Interviewer: The starting design is a nanobody against an HTH cro/C1-type domain-containing protein from Leptotrichia.

Target: MMNLRKLKGKIIEKGYTAGQLAKKIGIGNTSMSYKMNQHKPFNLFEMKKIIELLDLSSEEIMNIFFS

Nanobody: DVQLVESGGGLVQAGGSLRVSCAASGRTFSINLVGWFRQAPGKEREFVAAIAVSDGTTYYADSVKGRFTISRDSAKNTVYLQMNSLKPEDTAVYYCAATGTVYDDDTGREYNTAYWGQGTQVTVSS

How does it sit?

Designer: All structures and outcomes here are computed, not measured. Numbering runs sequentially along each chain. The binder's framework residues Phe37 and Trp116 meet target Phe66, CDR1 and CDR2 cover target Leu44 and Lys48, and CDR3 reaches the target loop around Pro41.

Interviewer: The first step changes binder asparagine 32 to aspartate, beside target Leu44. What happens?

Designer: Predicted binding is essentially unchanged. Aspartate, similar in size, keeps that contact. The start remains our reference, the best design so far.

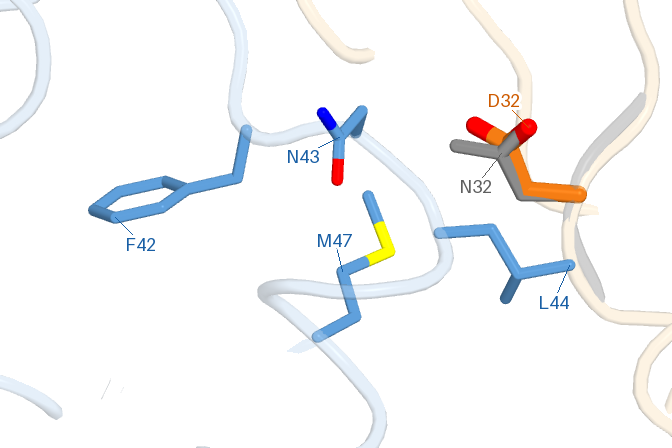
Asparagine 32 to aspartate near target Leu44, with the old side chain gray, the new orange and target residues blue. The close-ups each come from a single predicted structure, whose polar contacts are dashed; the text goes by what most predictions agree on, which may be fewer bonds.

Interviewer: What about threonine 99 to valine with asparagine 112 to methionine?

Designer: In CDR3, Thr99 touches target Phe66 and hydrogen-bonds to Phe65's backbone. Asn112 nestles among target Met2, Pro41 and Met47, bonding to Phe42's backbone. Predicted binding is greatly reduced, and no reliable pose emerges. Methionine's side chain cannot replace that bond, which may matter.

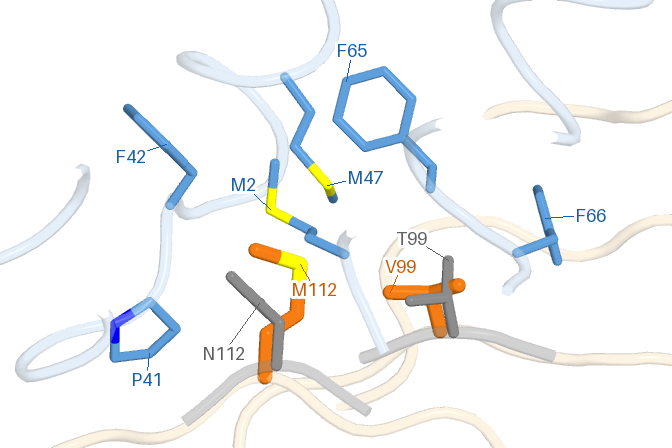
Threonine 99 to valine and asparagine 112 to methionine, near target Phe42 and Phe65.

Interviewer: And threonine 99 to valine alone, at target Phe65 and Phe66?

Designer: Predicted affinity is higher, and the change is kept. Val99 gives up the hydrogen bond but rests against target Met47, Phe65 and Phe66. This greasy patch probably prefers a methyl to a hydroxyl.

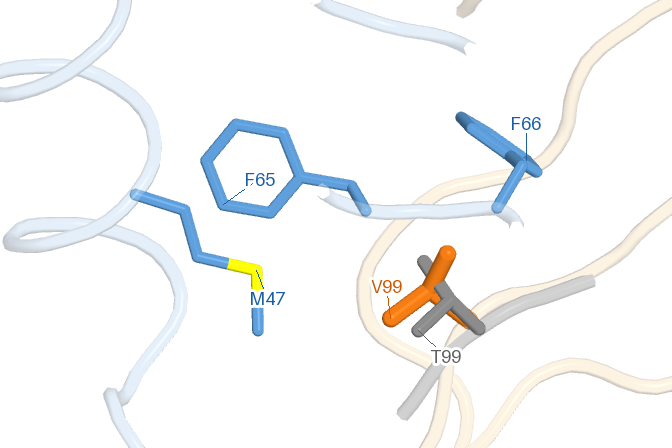
Threonine 99 to valine, near target Met47, Phe65 and Phe66.

Interviewer: In CDR2, alanine 52 to leucine with serine 54 to alanine?

Designer: Ala52 contacts target Leu44, which Ser54 only grazes. Predicted binding is improved, so both enter the reference. Leu52 meets target Lys48, and Ala54 meets target Leu44 and Phe45. Added nonpolar contact may outweigh binder Thr57's lost hydrogen bond to Lys48, though neither change is isolated.

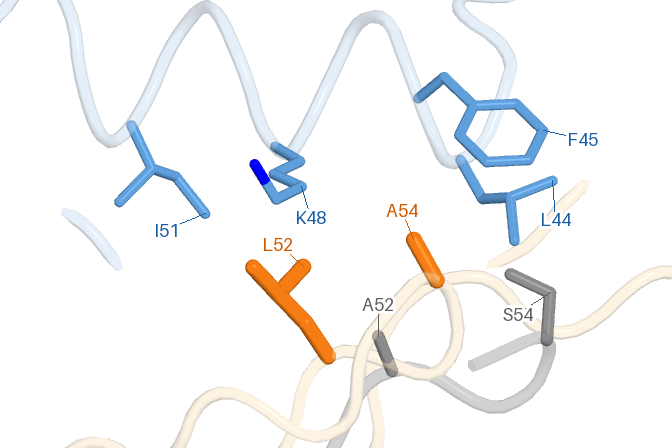
Alanine 52 to leucine and serine 54 to alanine, near target Leu44, Phe45 and Lys48.

Interviewer: Binder Thr113 skims target Met1. How does threonine 113 to leucine fare?

Designer: Predicted affinity is lower. Leucine also just skims Met1, so the contacts offer no explanation.

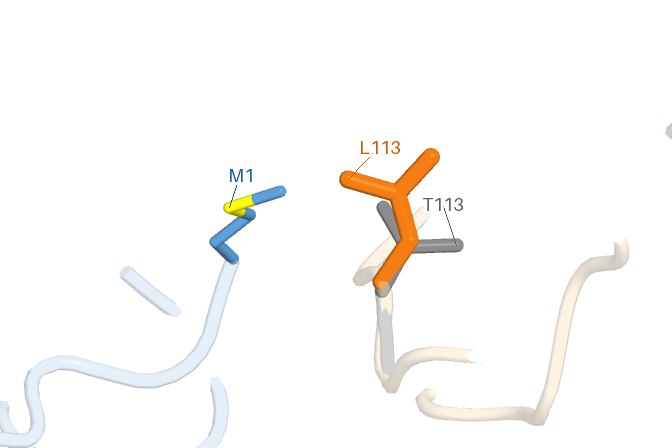
Threonine 113 to leucine, near target Met1.

Interviewer: Leucine 33 to tyrosine with asparagine 112 to leucine?

Designer: Leu33 lies against target Phe65 and Phe66, while Asn112 holds target Phe42's backbone. The pair is predicted to be severely damaging, with no dependable placement. Crowding by tyrosine or loss of the bonding amide could be responsible.

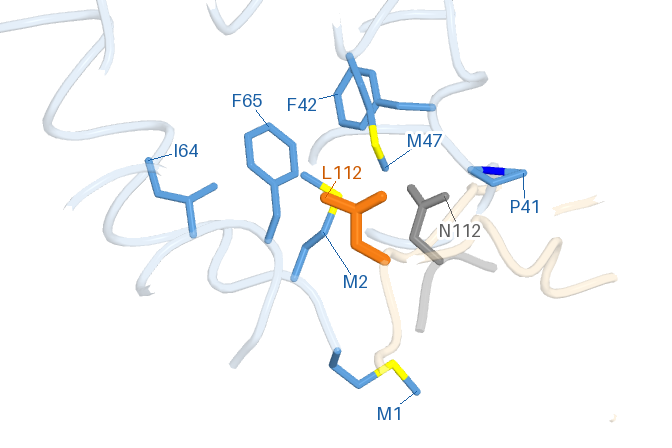
Asparagine 112 to leucine, overlaid on the earlier pose near target Pro41, Phe42 and Met47.

Interviewer: Asparagine 32 to leucine, along with leucine 52 to alanine?

Designer: Asn32 now bonds to target Phe42's backbone and touches Leu44 and Met47; Leu52 touches target Lys48. This step is predicted to be advantageous and becomes the reference. Leu32 fits against target Asn43, Leu44 and Met47, Ala52 returns to Leu44, and binder Thr57 regains its bond to Lys48. Either the hydrophobic fit or the restored bond may help.

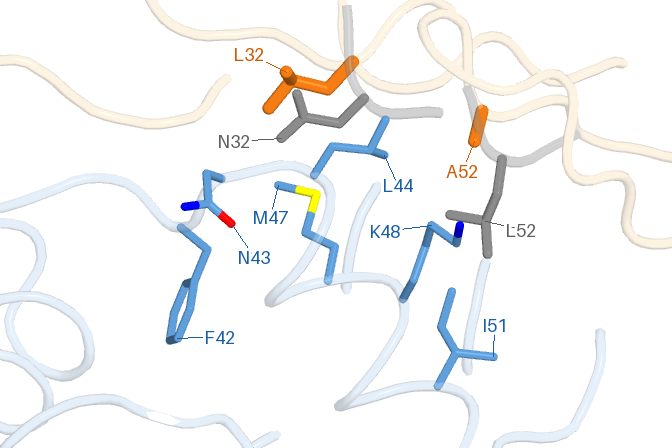
Asparagine 32 to leucine and leucine 52 to alanine, near target Leu44, Met47 and Lys48.

Interviewer: Take threonine 101 to leucine and glutamate 110 to glutamine, where both originals touch target Pro41.

Designer: Predicted binding is reduced. Both replacements still reach Pro41, but binder Arg109 loses target His39, perhaps reflecting a shifted CDR3.

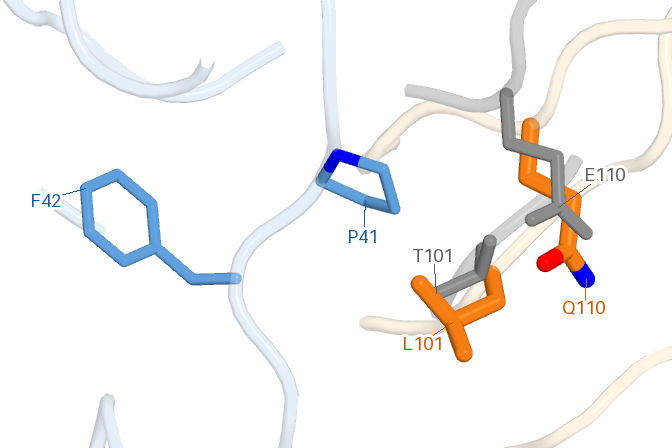
Threonine 101 to leucine and glutamate 110 to glutamine, near target Pro41 and Phe42.

Interviewer: Glycine 35 to tyrosine with alanine 114 to tryptophan?

Designer: Gly35 brushes target Phe66, and Ala114 sits against it. Predicted affinity is much lower. The binder adopts a different pose, with Tyr35 on Phe66 and Trp114 reaching the target helix from Leu44 to Ile51. The original arrangement probably lacks room for this much bulk.

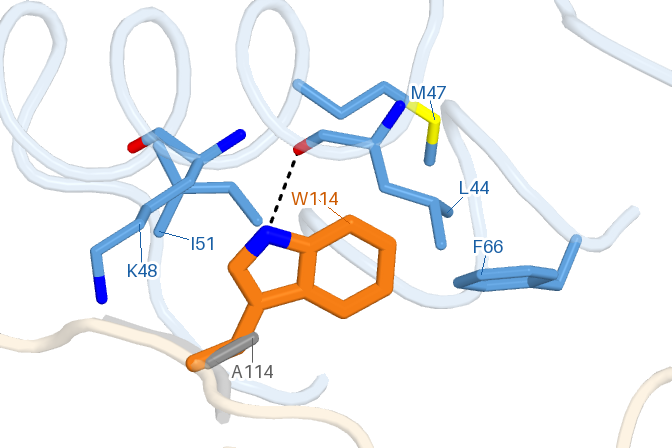
Alanine 114 to tryptophan near target Leu44, Lys48 and Phe66, with the old binder overlaid on the new pose.

Interviewer: How about leucine 32 to tryptophan and alanine 114 to asparagine?

Designer: Leu32 covers target Asn43, Leu44 and Met47, and Ala114 meets target Phe66. Predicted binding is sharply reduced. Trp32 reaches target Phe65, and Asn114 bonds to the target backbone at Met1, Phe65 and Ser67. However, binder Leu33 and Ala52 lose Leu44, and Thr57 loses its bond to target Lys48, suggesting a disturbed fit.

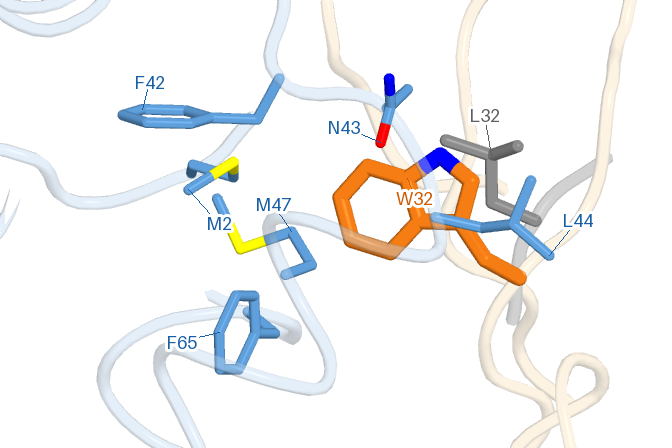
Leucine 32 to tryptophan, near target Leu44, Met47 and Phe65.

Interviewer: Glycine 100 to threonine with threonine 113 to tyrosine?

Designer: Gly100 has no consistent target partner, and Thr113 grazes target Met1. The combination is predicted to be damaging. Neither replacement adds contact, and binder Arg109 gains a hydrogen bond to target His39, leaving the decline unexplained.

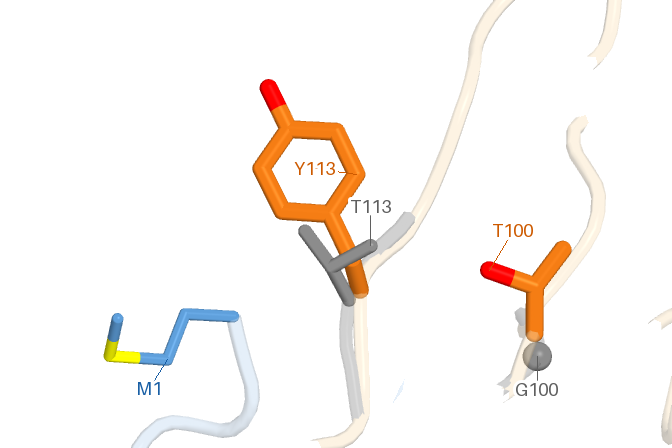
Glycine 100 to threonine and threonine 113 to tyrosine, near target Met1.

Interviewer: What follows from leucine 33 to methionine and asparagine 112 to tryptophan?

Designer: Leu33 spans target Leu44 and Phe66, while Asn112 bonds to target Phe42. Predicted affinity is far lower. Met33 trades Leu44 for target Met47, and Trp112 bonds to target Phe65's backbone instead. Binder Leu32 and Val99 both lose Met47, so the large ring may be displacing its neighbors.

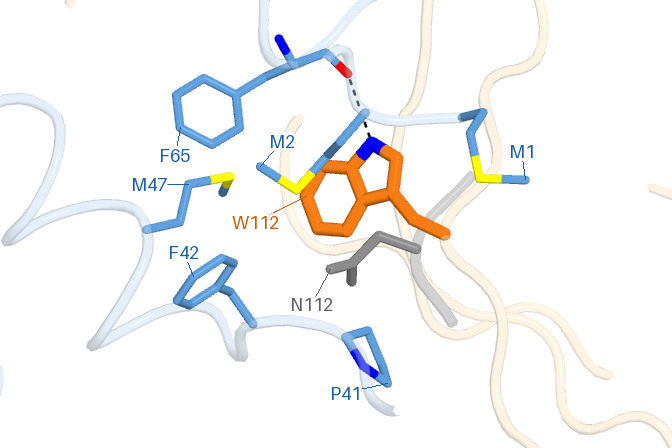
Asparagine 112 to tryptophan, near target Met2, Phe42, Met47 and Phe65.

Interviewer: Aspartate 55 to tyrosine with tyrosine 59 to phenylalanine?

Designer: Asp55 forms a salt bridge with target Lys48; Tyr59 lies on target Ile51 and Ile61. Predicted binding is strongly reduced. Tyr55 touches target Leu44, Phe45 and Lys48, while Phe59 keeps only Ile51. The lysine loses both its countercharge and its bond from binder Thr57, which packing probably cannot repay.

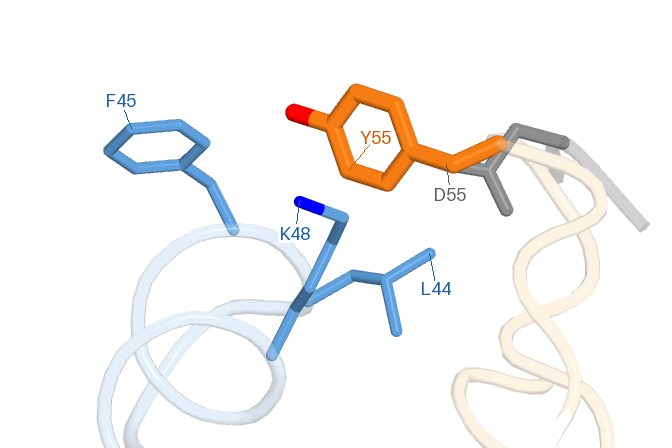
Aspartate 55 to tyrosine, near target Leu44, Phe45 and Lys48.

Interviewer: And glycine 35 to alanine with glutamate 110 to aspartate?

Designer: Gly35 just reaches target Phe66, and Glu110 rests on target Pro41. This is predicted to be highly damaging. Ala35 contacts Phe66 and Asp110 keeps Pro41, but binder Glu44 now approaches target Glu59. Repulsion between those acids may contribute.

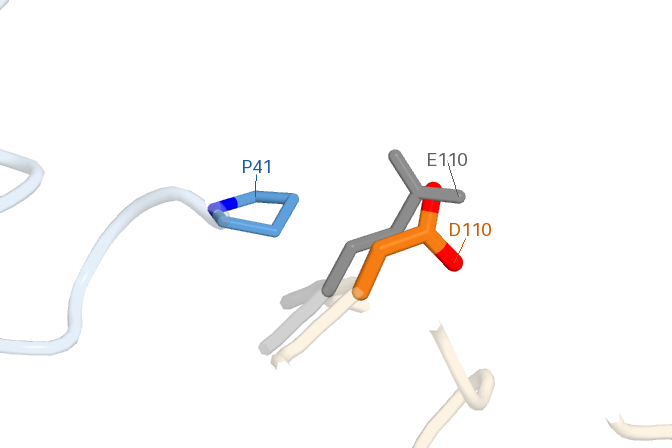
Glutamate 110 to aspartate, near target Pro41.

Interviewer: Valine 34 to leucine with threonine 57 to phenylalanine?

Designer: Val34 lightly touches target Phe66, and Thr57 hydrogen-bonds to target Lys48. Predicted affinity is much lower. Leu34 makes no lasting contact, while Phe57 lies against Lys48 without the bond. The missing hydroxyl is a plausible cause, though not isolated.

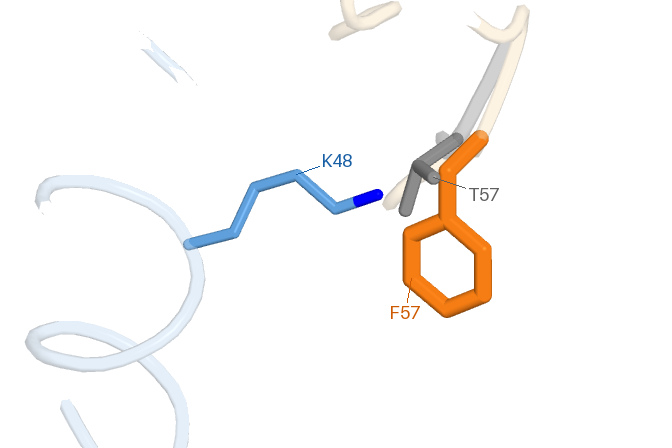
Threonine 57 to phenylalanine, near target Lys48.

Interviewer: Glycine 100 to threonine with threonine 113 to leucine?

Designer: Gly100 lacks a steady partner, and Thr113 only brushes target Met1. Predicted binding is improved, and both are kept. Leu113 settles against Met1, and binder Glu110 forms backbone-to-backbone hydrogen bonds with target His39 and Lys40. Thr100 has no stable contact but may shape the loop to suit leucine. That would fit Leu113's setback alone, although the reference then was different.

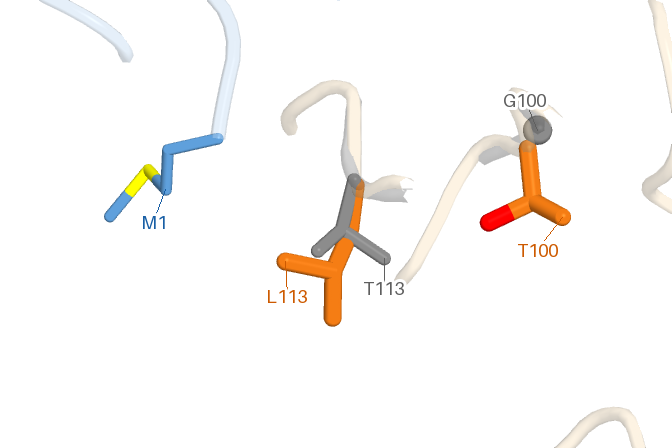
Glycine 100 to threonine and threonine 113 to leucine, near target Met1.

Interviewer: Tyrosine 111 to tryptophan with alanine 114 to arginine?

Designer: Tyr111 contacts target Met1 and Gln38, and Ala114 contacts target Phe66. Predicted binding is greatly reduced. Trp111 only skims its partners. Arg114 bonds to the target backbone at Phe66 and Ser67, but binder Glu110's backbone bonds vanish, suggesting that CDR3 is pushed out of place.

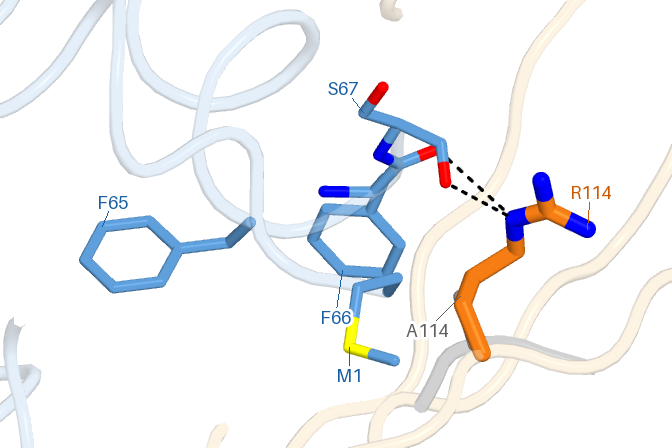
Alanine 114 to arginine, near target Phe66 and Ser67.

Interviewer: Which design is best overall?

Designer: The one carrying Leu32, Ala54, Val99, Thr100 and Leu113. Its predicted affinity is far higher than the start's, and its interface is modelled with confidence.

Sequence: DVQLVESGGGLVQAGGSLRVSCAASGRTFSILLVGWFRQAPGKEREFVAAIAVADGTTYYADSVKGRFTISRDSAKNTVYLQMNSLKPEDTAVYYCAAVTTVYDDDTGREYNLAYWGQGTQVTVSS

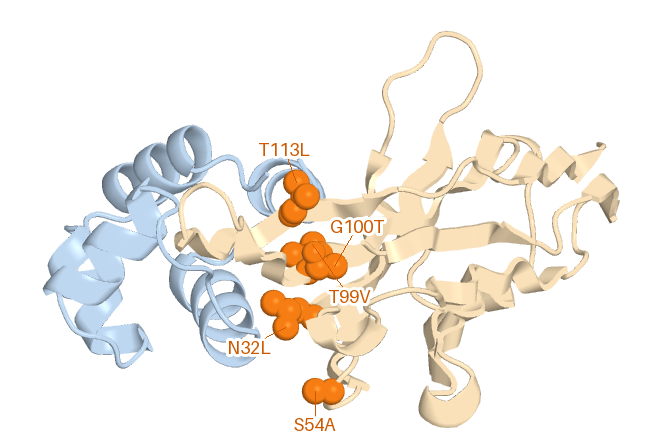
The final complex, with the target pale blue, the binder pale orange and side chains differing from the start as orange spheres.

Interviewer: What does this target want from a binder?

Designer: The predictions favor moderately sized hydrophobic side chains, binder Leu32, Leu33 and Val99, over the target patch of Leu44, Met47, Phe65 and Phe66. Binder aromatics Phe37, Phe47, Tyr59 and Trp116 extend that cover. They also favor precise polar partners: binder Asp55 and Thr57 for target Lys48, and binder Asn112 for target Phe42's backbone. Binder Leu113 suits target Met1 when accompanied by Thr100.

They disfavor enlarging binder Gly35 or Ala114, replacing Asn112 with hydrophobic bulk, and swapping the lysine's partners for aromatics, though these warnings all come from paired changes. New contacts often fail to improve predicted binding when they cost existing ones.